Student: The target is a putative sugar diacid recognition domain-containing protein from Bacillales: MHITEELAYPIIEKLKTIVHYNINIMNESGVIVASTDSTRINQVHEGALYVLKQKSSLIIFENDLDKYHGSKEGINLPIEFMGEIIGVVGVTGSPWNWISL

The starting nanobody, numbered sequentially rather than by an antibody scheme, is: EVQLVESGGGLVQPGGSLRLSCAASGYTFSDLAFGWYRQAPGKGREFVAAITNIGSTAYADSVKGRFTISRDNSKNTVYLQMNSLRAEDTAVYYCAALDLRNIANLYWGQGTQVTVSS

Here is the predicted structure of the unmutated complex.
């Protein structure tokens, strides 16, 4: 199963109603295939590689940025479909602001 | 599911110290990220400190250098060491846990009162 632009942009539109931060969608190879910041499309997101391998969300703070190249402060979450992780969604910005929603 | 119980609050003089504890149960502790939030009367809930499952920490600017968040995985407990307390730190302190395998699941404790009397 591949995450495509057709699948990714509806996810972005839903999340934009909840948060006011940039949103990235990464495919199963950790490559950004959709973003609210078009300059990031087609880049590898090393935080997404962690999520895909560990099958768990990753919270990235400012002090972690040198560990996860292509990442920014925020949270990265697996996208599941029928029990399989098909991609990663990332929300850029302080993760604790949107937790309190 | 996840249950969080805060303790360690109380009355303390300015410049004093307290250590808050948050005991977590009902889920795999190592899959949780934790935060401390506080709410003073008439104010919104404010971020204080956070610790991830991999041990990374973040602090609100107002508490940097005075407060330290830590976790003890063997005791399923998160701590907030609060030093150099000020009247402005008076609030109910809440522990929060985020399930990193399902981030729609955010859990809150009932809170513990911290009062710093000037």
């Amino acid at each position: 199963m591949h995450i495509t632009e057709e699948l990714a942009y509806p996810i972005i539109e839903k999340l934009k109603t909840i948060v006011h931060y940039n949103i990235n969608i990464m495919n199963e190879s950790g490559v950004i295939v959709a973003s609210t910041d078009s300059t990031r499309i087609n880049q590898v997101h090393e935080g997404a590689l962690y999520v895909l391998k560990q099958k768990s969300s990753l919270i990235i703070f400012e002090n972690d940025l040198d560990k996860y190249h292509g990442s920014k402060e925020g949270i990265n979450l697996p996208i599941e479909f029928m029990g399989e992780i098909i991609g990663v969604v990332g929300v850029t910005g302080s993760p604790w602001n949107w937790i309190s929603l | 599911e996840v249950q969080l119980v805060e303790s360690g609050g109380g009355l303390v003089q300015p410049g004093g110290s307290l250590r808050l504890s948050c005991a977590a149960s009902g889920y795999t502790f190592s899959d949780l990220a934790f935060g401390w939030y506080r709410q003073a009367p008439g104010k919104g809930r404010e971020f204080v400190a956070a610790i991830t499952n991999i041990g990374s920490t973040a602090y609100a600017d107002s508490v940097k250098g005075r407060f330290t968040i830590s976790r003890d995985n063997s005791k399923n407990t998160v701590y907030l060491q609060m030093n150099s307390l000020r009247a402005e730190d008076t609030a109910v302190y809440y522990c929060a846990a985020l399930d990193l395998r399902n981030i729609a699941n955010l859990y809150w404790g009932q809170g513990t009162q911290v009062t710093v009397s000037s």

Tutor: Every structure and binding change here is a computed prediction, not a measurement.

Student: The first step puts serine in place of the nanobody's Ala50, a CDR2 residue resting against target Trp96. Is predicted binding tighter or looser?

Tutor: Far looser, and no reliable bound arrangement emerges. A hydroxyl may be unwelcome where this position presses on the largely nonpolar tryptophan ring. The starting design remains the current lead.

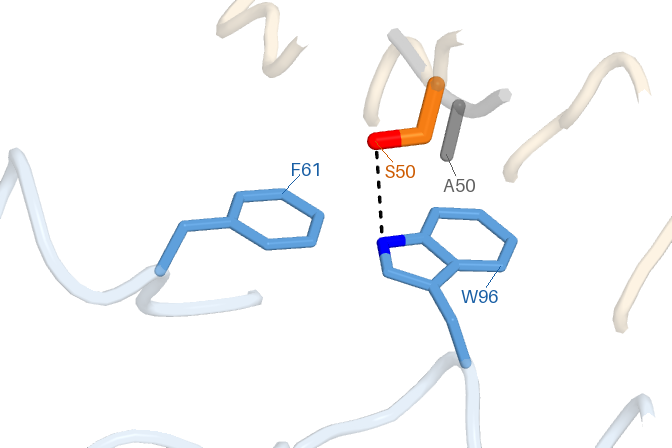
Serine (orange) in place of Ala50 (gray), with target Phe61 and Trp96 in blue. The close-ups each come from a single predicted structure, whose polar contacts are dashed; some don't hold up in repeat predictions, and the text doesn't count them.

Student: Leu100 in CDR3 lies against target Ser57 and Ile59, and its backbone hydrogen-bonds to that serine. Is a variant with isoleucine in its place predicted to bind more strongly?

Tutor: No, it appears comparable and isn't kept. Ile100 retains one hydrogen bond but loses the packing and the backbone-to-backbone bond, and binder Arg101 releases target Lys55. New contacts with target Asn63 and Ile99 may compensate.

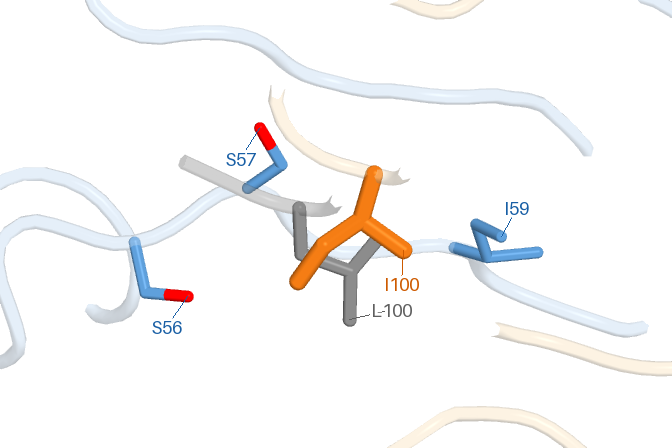
Isoleucine in place of Leu100, with target Ser56, Ser57 and Ile59.

Student: Next come phenylalanine in place of Gly35 in CDR1 and isoleucine in place of Thr57 in CDR2. The old residues only graze target Trp96 and Phe61, respectively. Any binding benefit?

Tutor: Yes, a predicted benefit, and both edits enter the current lead. Phe35 settles against target Trp96, while Ile57 stays peripheral. Binder Ala50 also gains contact with target Phe61, and binder Trp108 with target Ile99. The new ring plausibly fills space that glycine leaves empty, though this step can't separate the two edits.

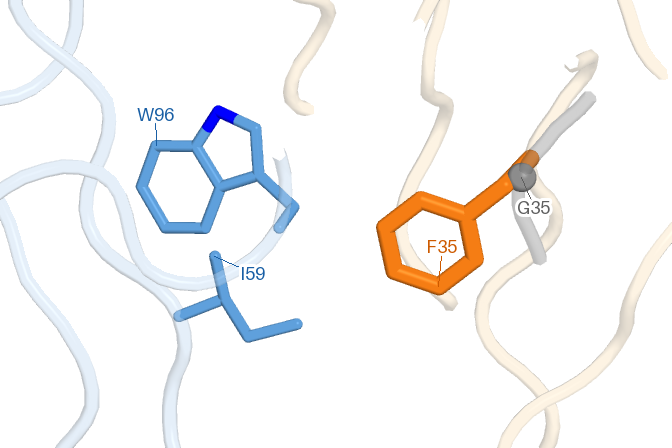
Phenylalanine in place of Gly35, with target Ile59 and Trp96.

Student: Consider glutamine in place of Ala33 in CDR1, alanine in place of Ser56 in CDR2 and tryptophan in place of Leu98 in CDR3. Ala33 and Leu98 brush target Ile59, while Ser56 contacts target Phe61 and hydrogen-bonds to target Asp64. Is this an upgrade?

Tutor: No, a large predicted downgrade, with no convincing complex. Alanine can't make the serine's side-chain hydrogen bond, and the two larger residues may crowd target Ile59. Any of these could be responsible.

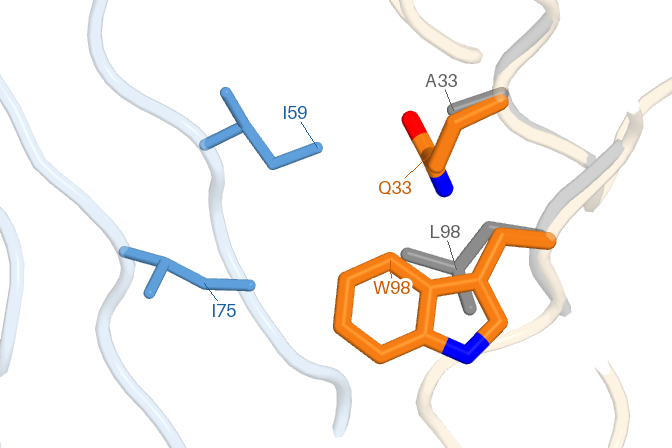
Tryptophan in place of Leu98 and glutamine in place of Ala33, overlaid on the earlier pose, with target Ile59 and Ile75.

Student: Ile103 in CDR3 leans on target Leu77. Would a variant with methionine in its place outcompete the current lead?

Tutor: No, it is predicted to lose. Methionine reaches both Ile75 and Leu77 on the target, but among other shifts, binder Phe35 trades target Trp96 for Ile99. That trade, or methionine's flexibility, may outweigh the added contacts.

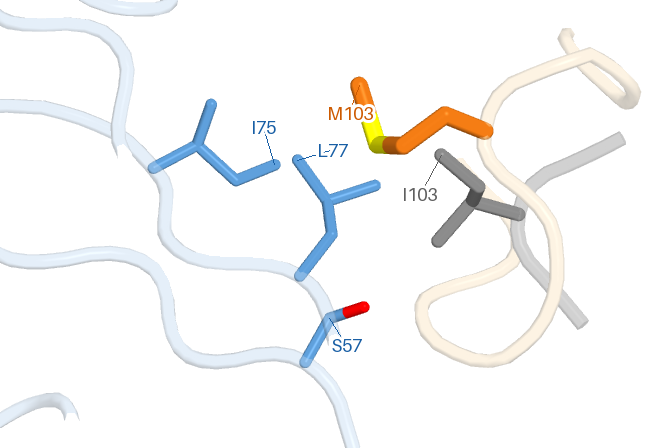
Methionine in place of Ile103, with target Ser57, Ile75 and Leu77.

Student: Tighter or looser binding with leucine in place of Ala33, which just brushes target Ile59?

Tutor: Much looser, by prediction, with no dependable placement on the target. Both glutamine and leucine here appear in poor variants, which suggests limited room whatever the polarity.

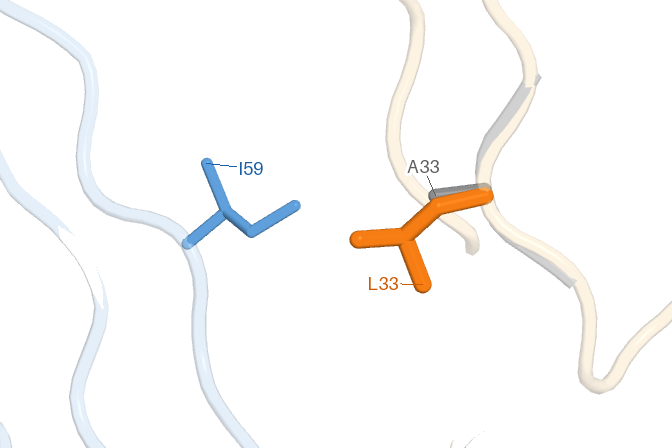
Leucine in place of Ala33, overlaid on the earlier pose, with target Ile59.

Student: Ala58 in CDR2 sits against target Phe61. Is a variant with lysine in its place predicted to bind more strongly?

Tutor: Yes, it appears to, and Lys58 joins the current lead. It keeps the contact with target Phe61, reaches target Trp96 and forms a salt bridge with target Glu73. Lysine probably suits this spot because its hydrocarbon stem can lie along the rings while its positive tip meets the acid.

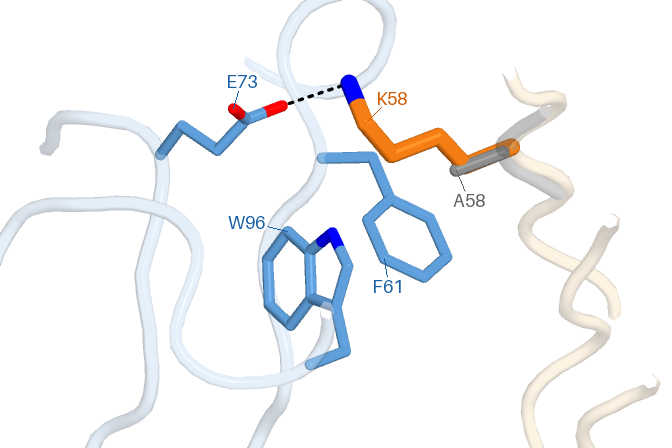
Lysine in place of Ala58, with target Phe61, Glu73 and Trp96.

Student: Now take glycine in place of Phe35, threonine in place of Ile57 and tyrosine in place of CDR3's Leu106. Phe35 rests on target Trp96, Ile57 skims target Phe61 and Asn63, and Leu106 skims target Ile99. Any binding benefit?

Tutor: None. It's a serious predicted liability. All three replacements make only glancing contact, binder Lys58 loses target Trp96, and binder Arg101 loses target Ser56. Poorer packing around the tryptophan is a likely cause, though no edit is isolated.

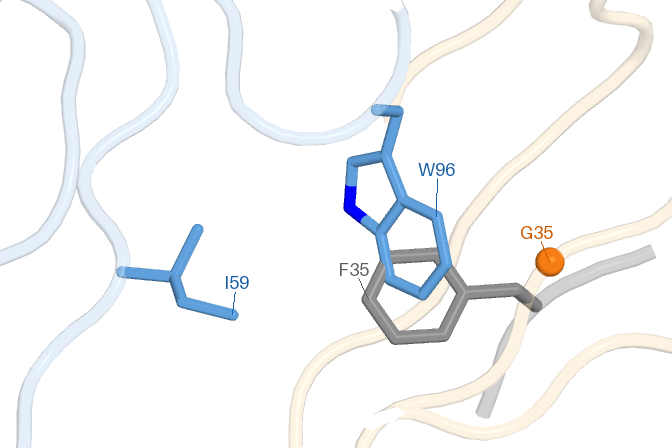
Glycine in place of Phe35, with target Ile59 and Trp96.

Student: Thr52 in CDR2 contacts target Ile59 and Phe61, Ile57 is peripheral, and Lys58 engages target Phe61, Trp96 and Glu73. Is arginine in place of Thr52, with threonine in place of Ile57 and serine in place of Lys58, an upgrade?

Tutor: No, a steep predicted downgrade, without a trustworthy binding pose. Serine can't supply the salt bridge, and arginine may be too long for position 52.

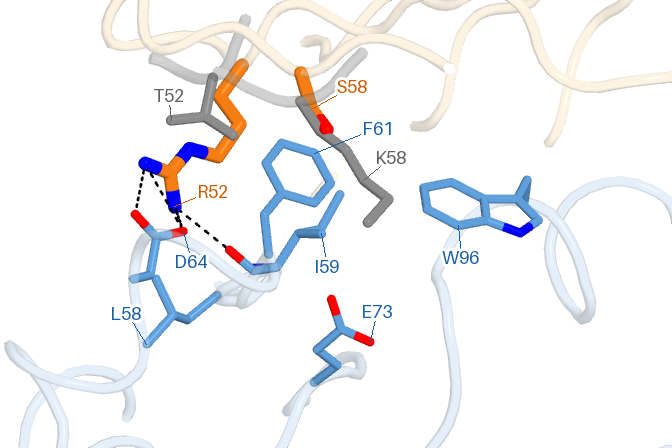
Arginine in place of Thr52 and serine in place of Lys58, with target Ile59, Phe61, Asp64, Glu73 and Trp96.

Student: Suppose we have threonine in place of the peripheral Ile57, alanine in place of the salt-bridging Lys58, and leucine in place of Ile103, which touches target Leu77. Would that outcompete the current lead?

Tutor: No, it is expected to lose badly, and no clear docking emerges. Alanine gives up lysine's earlier gain, but a previous lead docks with Ala58, so the other edits probably contribute too.

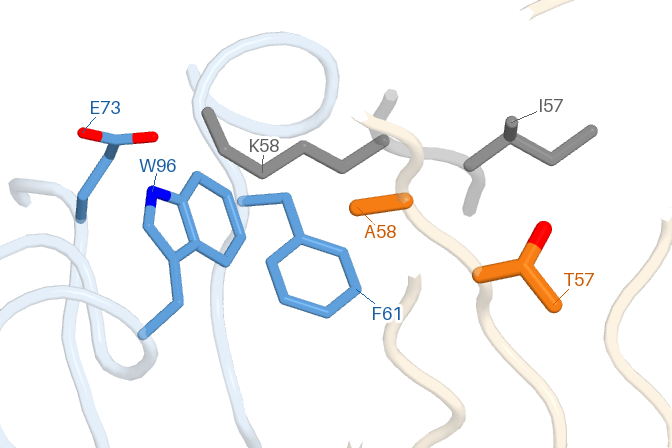
Alanine in place of Lys58 and threonine in place of Ile57, with target Phe61, Glu73 and Trp96.

Student: Thr52 lies against target Ile59 and Phe61. Arg101 in CDR3 hydrogen-bonds to the target backbone at Gln54 and Lys55 and touches target Ser56. Tighter or looser with asparagine in place of Thr52 and histidine in place of Arg101?

Tutor: Looser, the prediction says. Asn52 keeps the packing and adds hydrogen bonds to the target's Asp64 and Ile59 backbone, but His101 finds no lasting partner. The nanobody shifts, and its Leu100 loses the backbone pairing with target Ser57. The losses in CDR3 may outweigh the gains elsewhere.

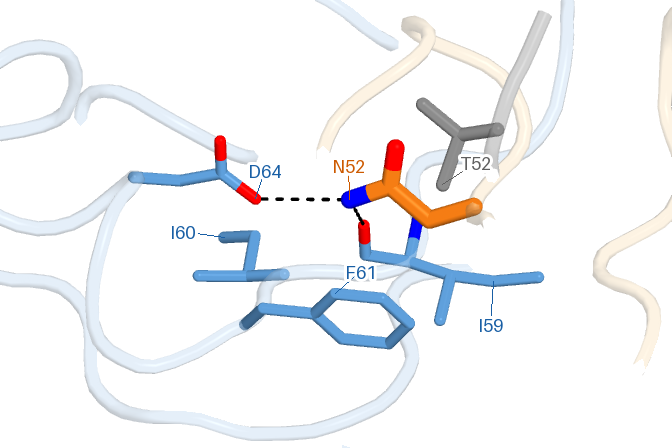
Asparagine in place of Thr52, with target Ile59, Phe61 and Asp64.

Student: Lys58 meets target Phe61, Trp96 and Glu73, and Ile103 meets target Leu77. With tryptophan in place of Lys58 and tyrosine in place of Ile103, is binding predicted to be stronger?

Tutor: No, it appears far weaker, with no credible bound structure. Tryptophan can't form the salt bridge, and either bulky ring could be hard to accommodate.

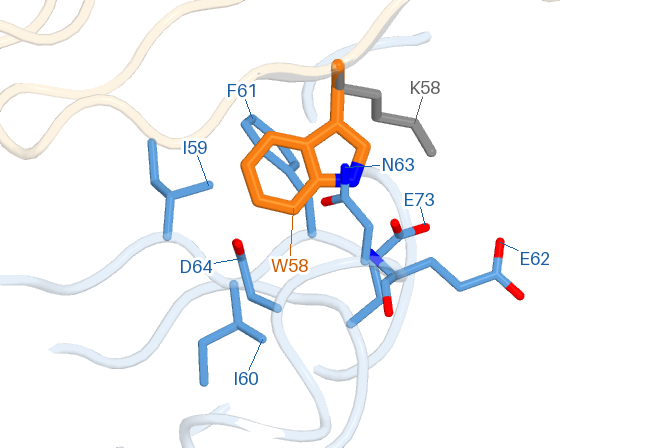
Tryptophan in place of Lys58, overlaid on the earlier pose, with target residues including Phe61, Asp64 and Glu73.

Student: Any binding benefit from valine in place of Ile57, which skims target Phe61 and Asn63, plus arginine in place of Lys58, the partner of target Glu73?

Tutor: None. It's a major predicted liability, leaving the pose uncertain. Both edits are conservative, and there are no reliable contacts to explain the drop. Arginine's broad tip may fit less well than lysine's, but valine can't be excluded.

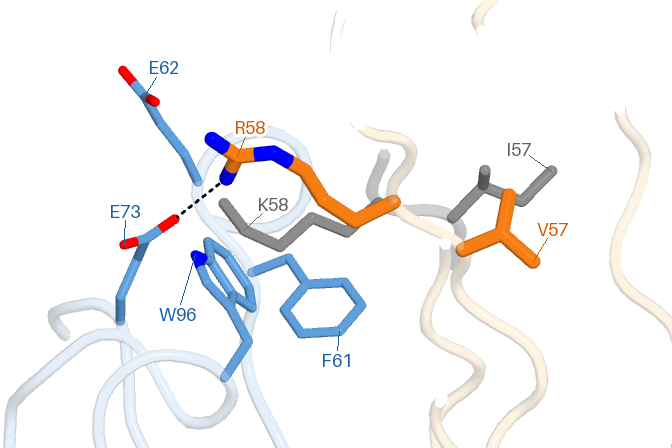
Arginine in place of Lys58 and valine in place of Ile57, with target Phe61, Glu73 and Trp96.

Student: Is tyrosine in place of Thr52, against target Ile59 and Phe61, an upgrade?

Tutor: No, a severe predicted downgrade, with no well-defined complex. This single edit suggests that position 52 lacks room for a large side chain, consistent with the arginine variant and with the smaller asparagine still docking.

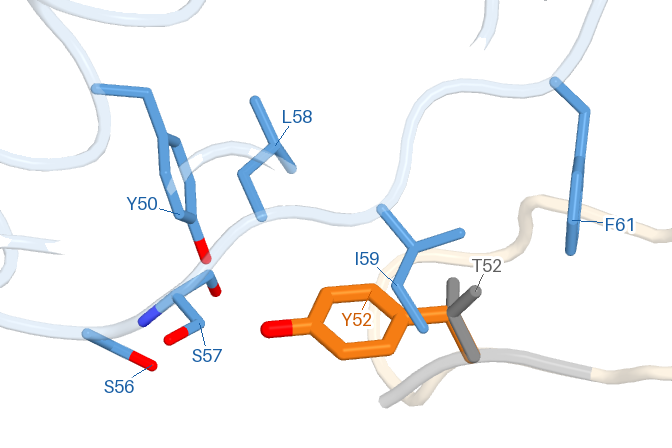
Tyrosine in place of Thr52, overlaid on the earlier pose, with target residues including Leu58, Ile59 and Phe61.

Student: Ala50 now rests against target Phe61. Would serine in its place outcompete the current lead?

Tutor: Plausibly not; they look evenly matched in the prediction, so alanine stays. Serine keeps the same contact. The contrast with the first step may arise because binder Phe35 and Lys58 now cover target Trp96, leaving less riding on position 50. An edit's effect depends on its neighbors.

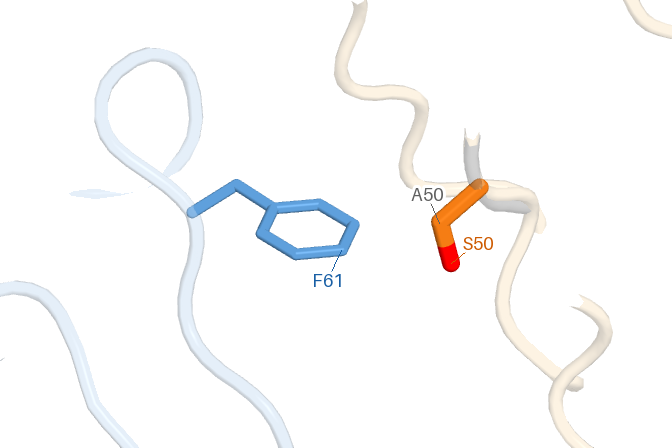
Serine in place of Ala50, with target Phe61.

Student: Phe35 and Lys58 both touch target Trp96, and the lysine also meets target Phe61 and Glu73. Tighter or looser with glycine in place of Phe35 and serine in place of Lys58?

Tutor: Far looser, as modelled. Gly35 hardly reaches the tryptophan, and Ser58 retains only target Phe61. Binder Ala50 switches back to target Trp96, apparently a poor substitute for the lost packing and salt bridge.

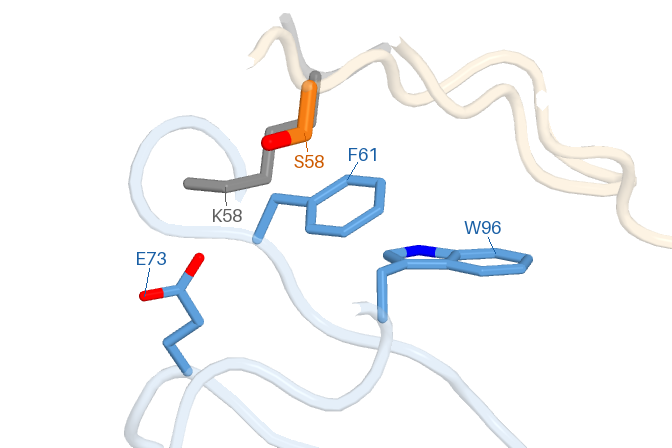
Serine in place of Lys58, with target Phe61, Glu73 and Trp96.

Student: What about just glycine in place of Phe35, on target Trp96, and threonine in place of Ile57, near target Phe61 and Asn63? Is stronger binding predicted?

Tutor: No, it appears much weaker. Gly35 has no stable contact, Thr57 remains marginal, and binder Ser56 loses target Phe61, although binder Ile54 gains target Tyr50 and Tyr68. So this pair is costly even without the earlier edit at 106, probably through loss of the ring.

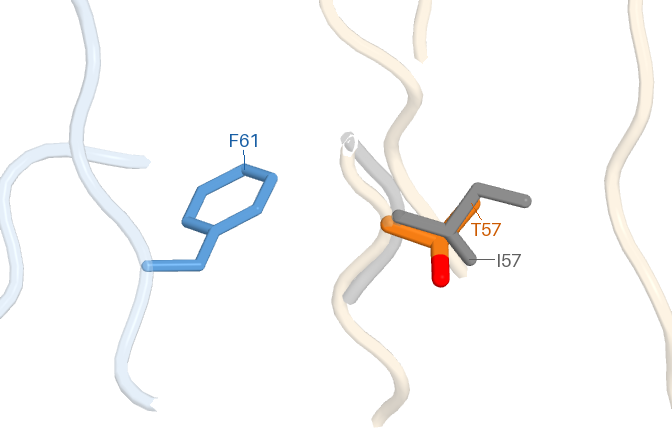
Threonine in place of Ile57, with target Phe61.

Student: Any binding benefit from phenylalanine in place of Ile57, which only grazes target Phe61 and Asn63?

Tutor: No predicted benefit, no harm, and isoleucine stays. The ring makes the same faint contacts, suggesting that this side chain lies mostly outside the interface.

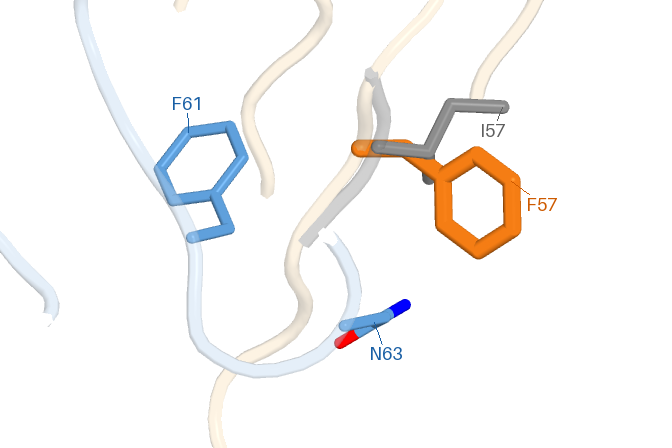
Phenylalanine in place of Ile57, with target Phe61 and Asn63.

Student: Take tyrosine in place of Leu32 in CDR1, leucine in place of Ile54 in CDR2 and serine in place of Ala104 in CDR3. Ile54 brushes target Tyr50, Leu58 and Tyr68, and the others make no consistent contact. Is this an upgrade?

Tutor: Yes, a predicted upgrade, and all three enter the current lead. Leu54 nestles against target Tyr50, while Tyr32 and Ser104 still lack steady partners. Leucine branches farther from the backbone, which may help it meet the ring, but its contribution isn't isolated.

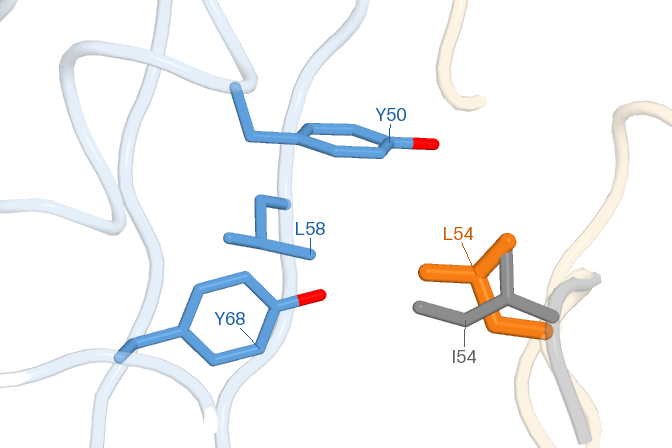
Leucine in place of Ile54, with target Tyr50, Leu58 and Tyr68.

Student: Which design is best overall?

Tutor: That one, which carries Tyr32, Phe35, Leu54, Ile57, Lys58 and Ser104. It has a confidently modelled interface and is predicted to bind far better than the start: EVQLVESGGGLVQPGGSLRLSCAASGYTFSDYAFFWYRQAPGKGREFVAAITNLGSIKYADSVKGRFTISRDNSKNTVYLQMNSLRAEDTAVYYCAALDLRNISNLYWGQGTQVTVSS

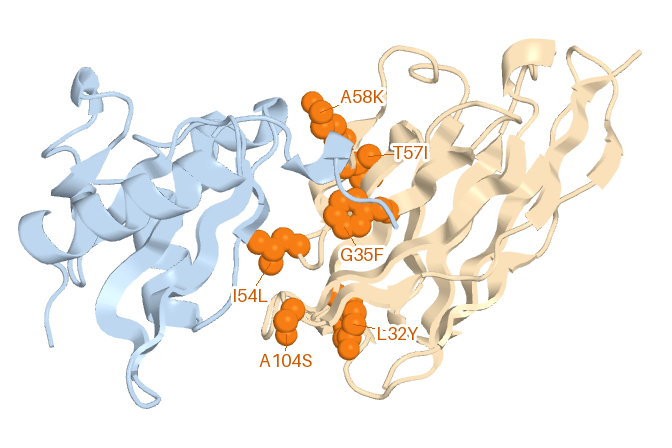
The final complex, with the target pale blue, the nanobody pale orange and side chains that differ from the start as orange spheres.

Student: What does this target want from a binder?

Tutor: The predictions favor close packing around its Trp96 and Phe61. Aromatic binder residues Phe35 and Phe47 lie against the tryptophan, and binder Tyr37 hydrogen-bonds to its backbone. Lysine at binder position 58 spans both rings and pairs with target Glu73. Small binder residues suit the rest of the Phe61 patch: alanine or, in the improved setting, serine at 50, threonine at 52, and serine at 56 to bond with target Asp64.

In CDR3, they favor keeping Leu100 paired with the backbone of target Ser57, Arg101 bonded to the backbone of target Gln54, and Ile103 on target Leu77. Further packing comes from binder Leu54 on target Tyr50, and from framework Arg45 and Trp108 on the target's Ile99 and Leu101 patch.

They disfavor bulk at binder positions 33 and 52, methionine at 103, and combinations that remove Phe35 or Lys58, even one that keeps the positive charge. Extra contacts seem worth having only when the existing ones around the target's rings and backbone survive.